Client: Which surface of the target, an Lrp/AsnC family transcriptional regulator from Actinomycetota, does the binder cover?

Target sequence: MPIKLDEIDIQLLSALEADADRTNVELARLTGLSPAATLHRVRSLKESGVIRIIRAHVDPGLAGFPLQVWVTAAMGRHDARSSAAFEEHVRKLPQVIAADSIAGETDYLLNIVARDVAELQRVLASLSARGGQRLVTYLRLAEVKPPSPLPLGVAPVPGPVRPSRRGGRRPLAGGAG

Starting binder: DEYEEQFDRALKEFNEFLERIRERMKNDDGDGELKEEDKKEIQAHLIELIMLMNKMNEEEFRRRRRRR

Consultant: It covers a largely hydrophobic patch formed by a target helix bearing V117, L120 and Q121 and a neighbouring strand running from Q133 to L139, with loops around G76 and G132 at one end. The 68-residue minibinder lays its second helix along this surface, supported by its first. All structures and outcomes here are computed, and none comes from an experiment.

Client: What does I47L/R64F do in the second helix?

Consultant: It is predicted to be beneficial and becomes the incumbent. Binder L47 rests against target L139, which isoleucine only grazed. F64 gives up arginine's hydrogen bond to the target's S128 backbone but spreads over G76, R77, G131 and G132. Glycines leave backbone exposed for a flat ring to cover, though either mutation could supply the gain.

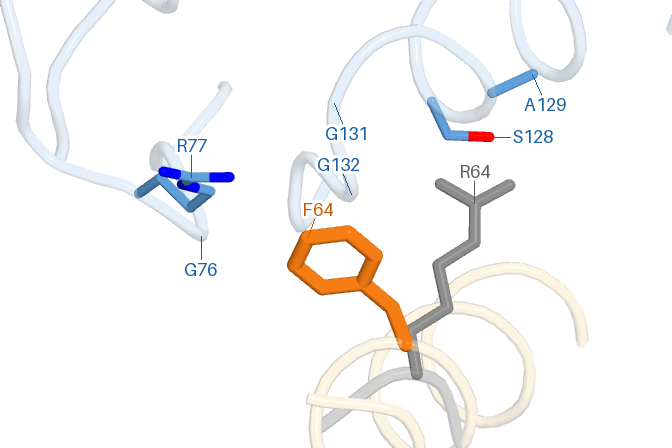
R64F near target G76, R77, G131 and G132, with the old side chain gray, the new one orange and target residues blue. The close-ups each come from a single predicted structure, whose polar contacts are dashed; the text counts only contacts that most of the models share.

Client: And M53Q/N54H, midway along that helix?

Consultant: This variant is far less likely to bind, by the model. Binder M53 touches target L120, Q121 and L124, whereas polar glutamine keeps only L124. Histidine trades N54's packing on target V136 and T137, and its T137 backbone hydrogen bond, for a bond to the L135 backbone. Both losses may matter.

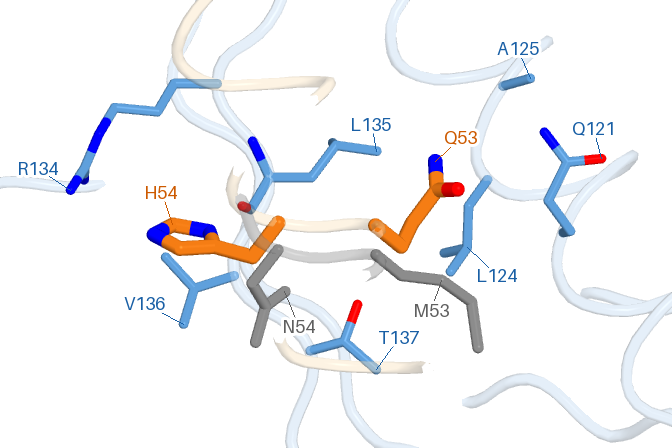
M53Q/N54H with target Q121, L124 and L135 to T137.

Client: How does F7Y/F64L fare?

Consultant: The pair is predicted to be deleterious. In the binder's first helix, Y7 retains the contacts with target V117 and Q121. L64, however, reaches only G131 of the ring's four partners, so reduced loop coverage is the likelier cause.

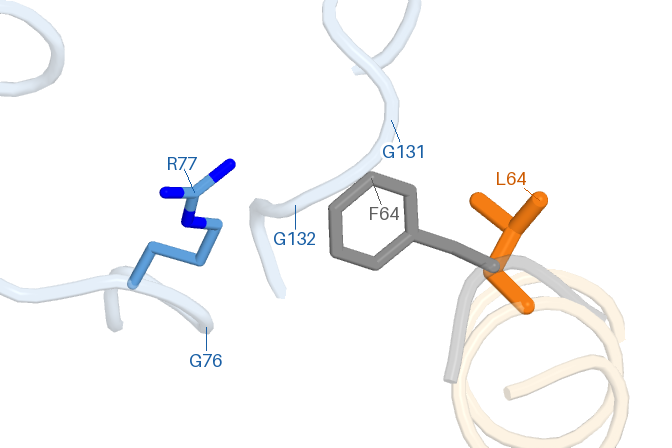
F64L beside target G76, R77, G131 and G132.

Client: What about L49Y/N57Q?

Consultant: By the model, it is much less likely to bind. Binder Y49 still meets target V117, while Q57 stays against L135 but loses asparagine's hydrogen bond to that backbone. Tyrosine may be too bulky here, although the contacts do not explain so large a drop.

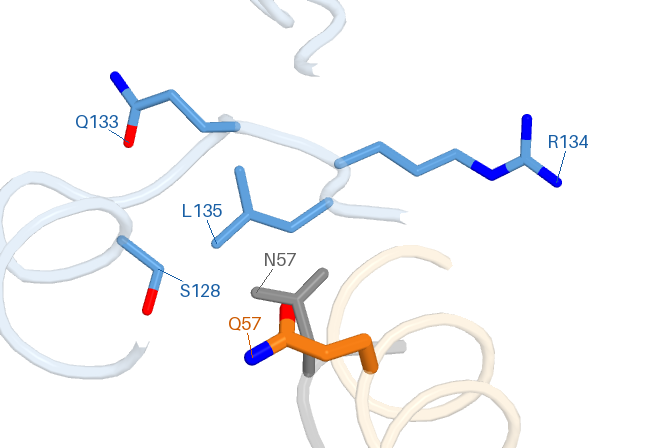
N57Q among target S128, Q133, R134 and L135.

Client: Suppose the mutations are M56S/N57I?

Consultant: They are predicted to be neutral, so the incumbent stays. Binder M56 only skims target Q121, and serine makes no lasting contact. I57 cannot hydrogen-bond through its side chain, but leans on target S128 and L135, which may compensate.

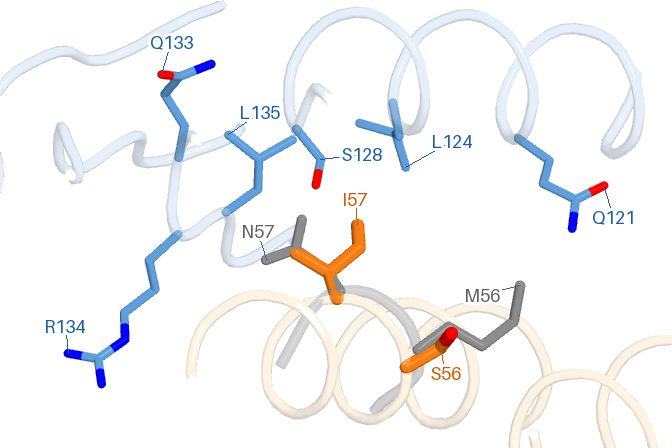
M56S/N57I with target Q121, L124, S128 and L135.

Client: And N57Q/E60K?

Consultant: This variant is about as likely to bind as the incumbent, by the model. Binder Q57 shifts its hydrogen bond to target S128. K60 bonds to S128 as glutamate did, and adds packing and a backbone bond there. Since N57Q is tolerated here, suspicion for the earlier drop falls on L49Y, unless lysine is masking a cost.

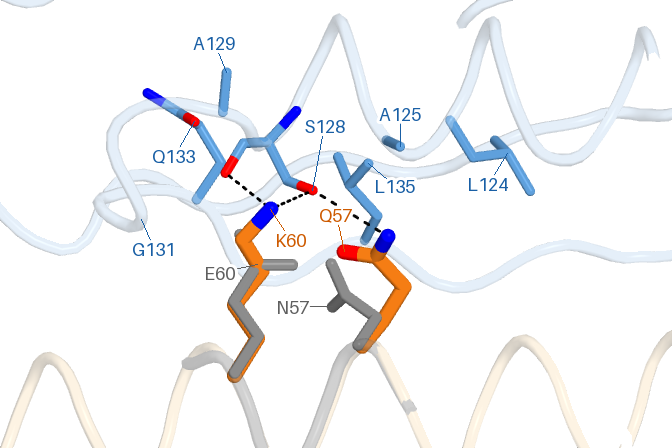
N57Q/E60K around target S128, G131 and L135.

Client: What happens with E58N/F64Q?

Consultant: The change is predicted to be deleterious. Neutral asparagine forfeits binder E58's salt bridge to target R134. Q64 touches target G131 and hydrogen-bonds to the G132 backbone, but leaves G76 and R77. The new bond apparently cannot repay the combined losses.

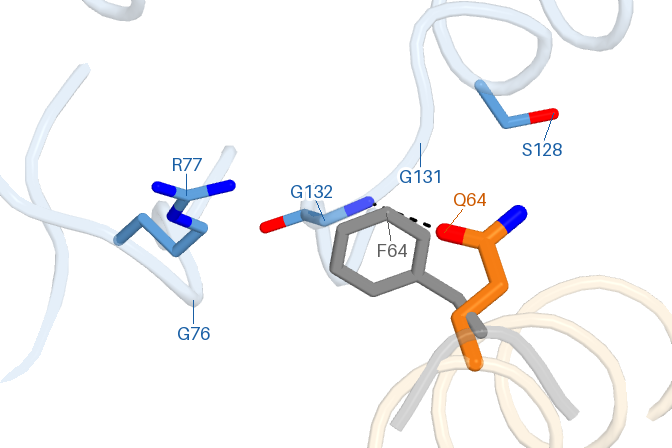
F64Q facing target G76, R77, G131 and G132.

Client: How about F61W/R68M, toward the binder's C-terminus?

Consultant: Together they are predicted to be neutral. W61 keeps target G76, G132 and R134, dropping only Q133. At the binder's tip, methionine removes a positive charge close to target R77, but also a hydrogen bond to the G76 backbone. Those effects may cancel.

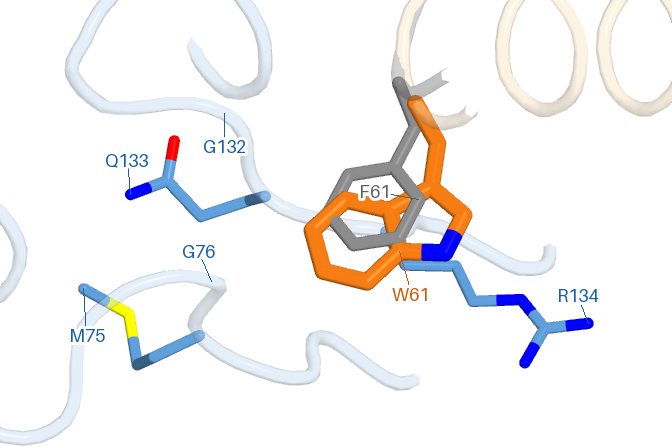
F61W against target G76, G132, Q133 and R134.

Client: Where does E58K/F61R land?

Consultant: The model makes it far less likely to bind. It has no reliable placement, so new contacts are unknown. Binder E58 and F61 both meet target R134 in the incumbent, and replacing a salt bridge and a ring with two positive charges plausibly brings repulsion.

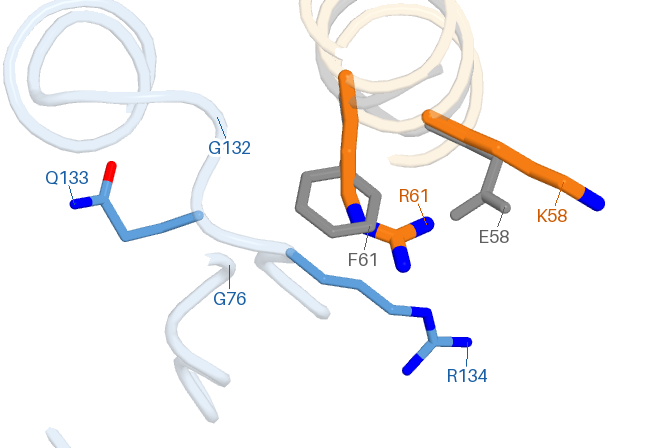
E58K/F61R near target G76, G132, Q133 and R134.

Client: And I50K/R68I?

Consultant: This is predicted to be strongly deleterious, and the binder's position is uncertain. Binder I50 normally sits on target T137 amid hydrophobic neighbours, where a charge would be costly to bury. Isoleucine also lacks R68's hydrogen-bonding group, but the tolerated R68M makes position 50 the stronger suspect.

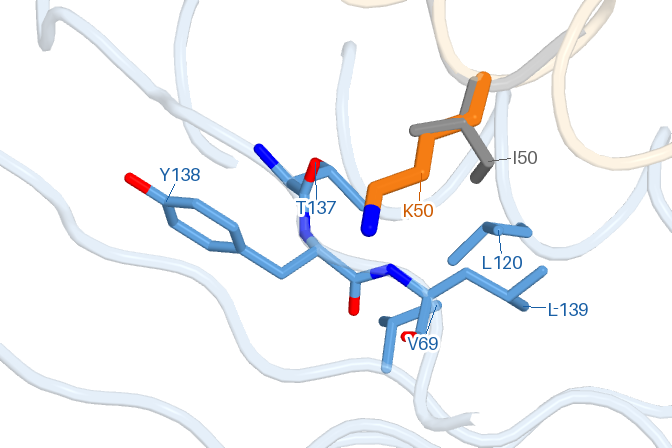
I50K laid onto the earlier design's pose, with target V69, L120, T137 and L139.

Client: What does Q43R/F64Y give?

Consultant: It is neither more nor less likely to bind, by the model. Binder R43 contacts target L141 just as glutamine does. Y64 holds target G131 and G132 while releasing G76 and R77. Set against the leucine and glutamine variants, this suggests the ring matters more than any particular contact.

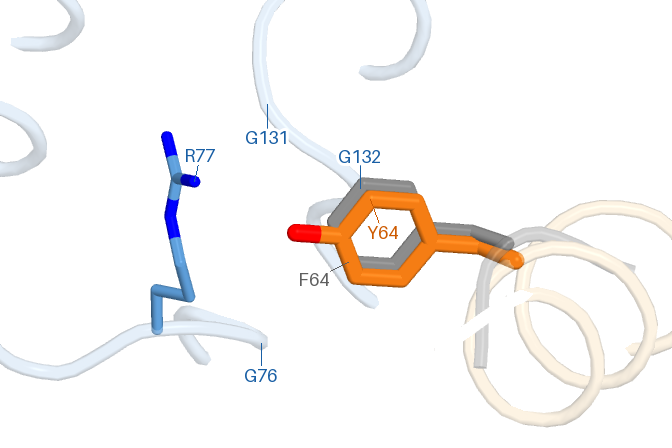
F64Y alongside target G76, R77, G131 and G132.

Client: What of L49I/M53E?

Consultant: These mutations are predicted to be deleterious. Binder I49 remains on target V117, but E53 keeps only L124, and binder F7 loses V117. Glutamate thus sheds the same contacts as glutamine did, suggesting that this part of the target helix prefers a nonpolar partner.

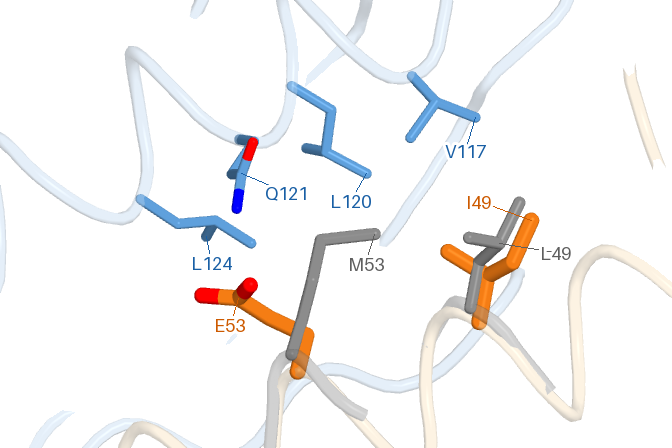
L49I/M53E along target V117, L120, Q121 and L124.

Client: How does N54L/N57T do?

Consultant: It is much less likely to bind, by the model, which settles on no dependable arrangement. The binder's two asparagines hydrogen-bond to the target backbone at T137 and L135. Leucine cannot do so, and threonine has less reach. Position 57 tolerates other substitutions, so losing N54 may hurt more.

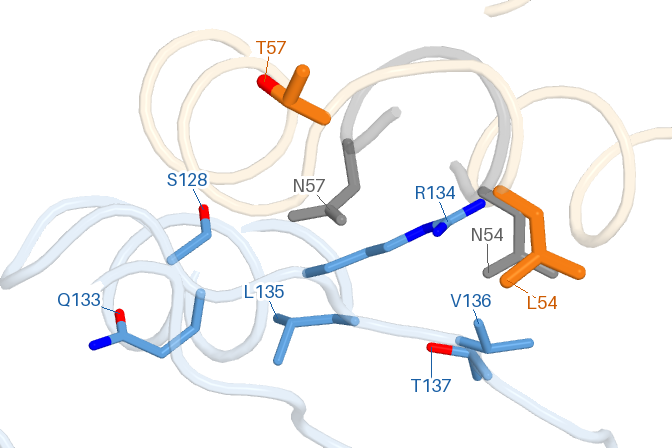
N54L/N57T laid onto the earlier design's pose, beside target Q133 to T137.

Client: And E60K/R65M?

Consultant: This variant is predicted to be beneficial and takes over as the incumbent. Where binder E60 bonded to target S128, K60 bonds to its backbone and lies against G131. M65 settles on target G76, where the previous incumbent's arginine had no stable contact. Fuller loop coverage may explain the gain, but neither mutation is isolated.

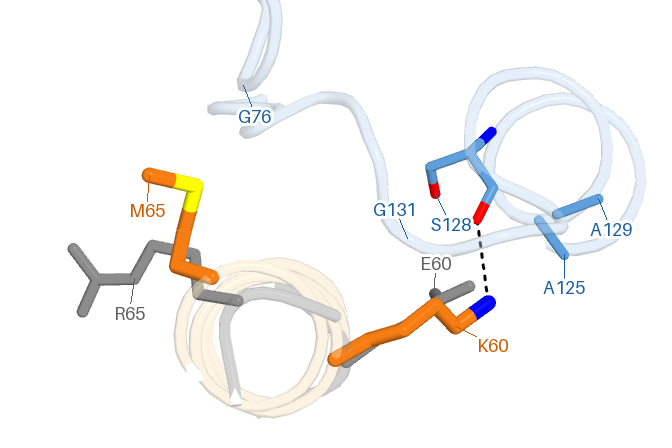
E60K/R65M with target G76, S128 and G131.

Client: What comes of I50E/R68E?

Consultant: It is predicted to be severely deleterious, with no trustworthy bound structure. Binder R68 only brushes target R77 in this incumbent, so little is at stake there. Replacing I50 on target T137 is the likelier problem, and charges of both signs now appear unwelcome at that position.

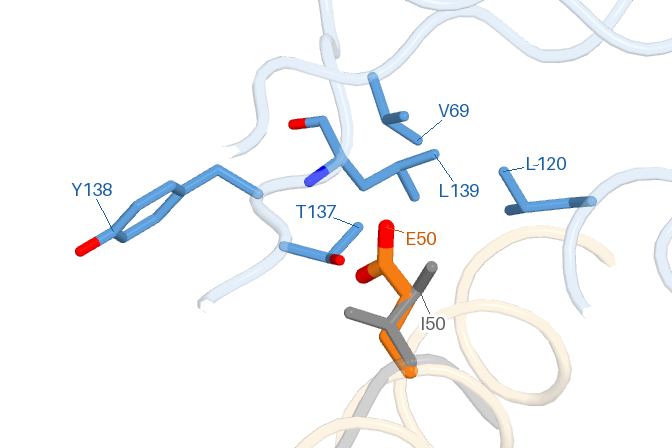
I50E laid onto the earlier design's pose, among target V69, L120, T137 and L139.

Client: How about N57D/F61Y?

Consultant: By the model, this variant is less likely to bind. Binder Y61 preserves all of phenylalanine's contacts, though F64 loses target R77. D57 still touches target L135 but cannot donate asparagine's hydrogen bonds to the Q133 and L135 backbone. Since uncharged replacements can be tolerated, a negative charge near backbone carbonyls may be the trouble.

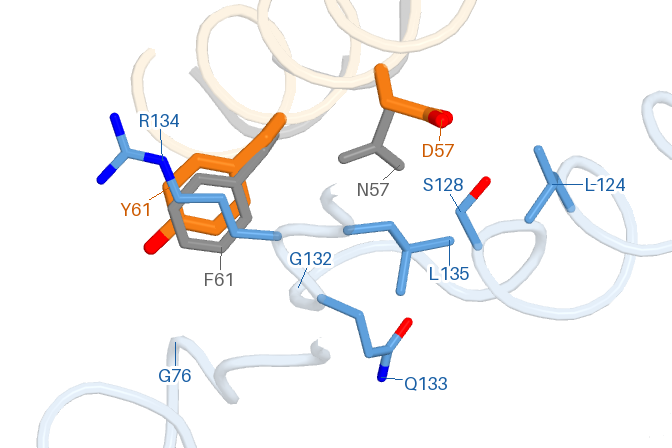
N57D/F61Y near target G76, G132, Q133, R134 and L135.

Client: And D28A/H45F?

Consultant: The pair is predicted to be neutral and is not kept. Neither binder position, in the first and second helix respectively, engages the target steadily before or after. Binder N57 loses its bond to the target's Q133 backbone at no evident cost.

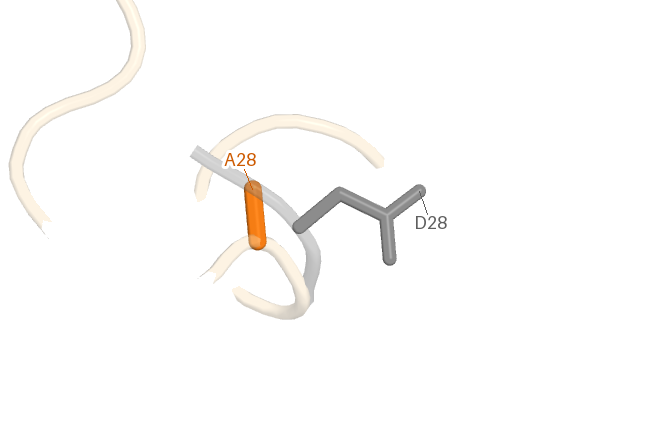
D28A, with no target residue close enough to be drawn.

Client: Which design is best overall?

Consultant: The one carrying I47L/E60K/R64F/R65M. By the model, it is far more likely to bind than the starting design, and its interface is confidently predicted.

Final binder: DEYEEQFDRALKEFNEFLERIRERMKNDDGDGELKEEDKKEIQAHLLELIMLMNKMNEEKFRRFMRRR

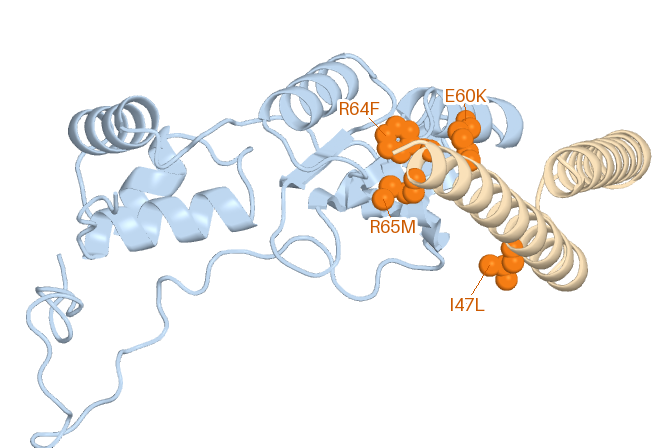
The whole final complex, with the target pale blue, the binder pale orange and side chains that differ from the start as orange spheres.

Client: So what does this target want from a binder?

Consultant: The predictions favor a hydrophobic core, with binder F7, L11, F14 and L49 around target V117, M53 on the same helix, and L46, L47 and I50 over the strands. Along the target's strand backbone they favor N54 and an uncharged residue at 57, with acidic E58 facing target R134. Over the glycine loops they favor aromatic rings at binder 61 and 64, accompanied by K60 and M65.

They disfavor charge at binder 50, polar residues at 53, replacing N54, positive charges beside target R134, leucine or glutamine at 64, and probably tyrosine at 49 and aspartate at 57. Because the mutations come in pairs, each of these single-position preferences remains an inference.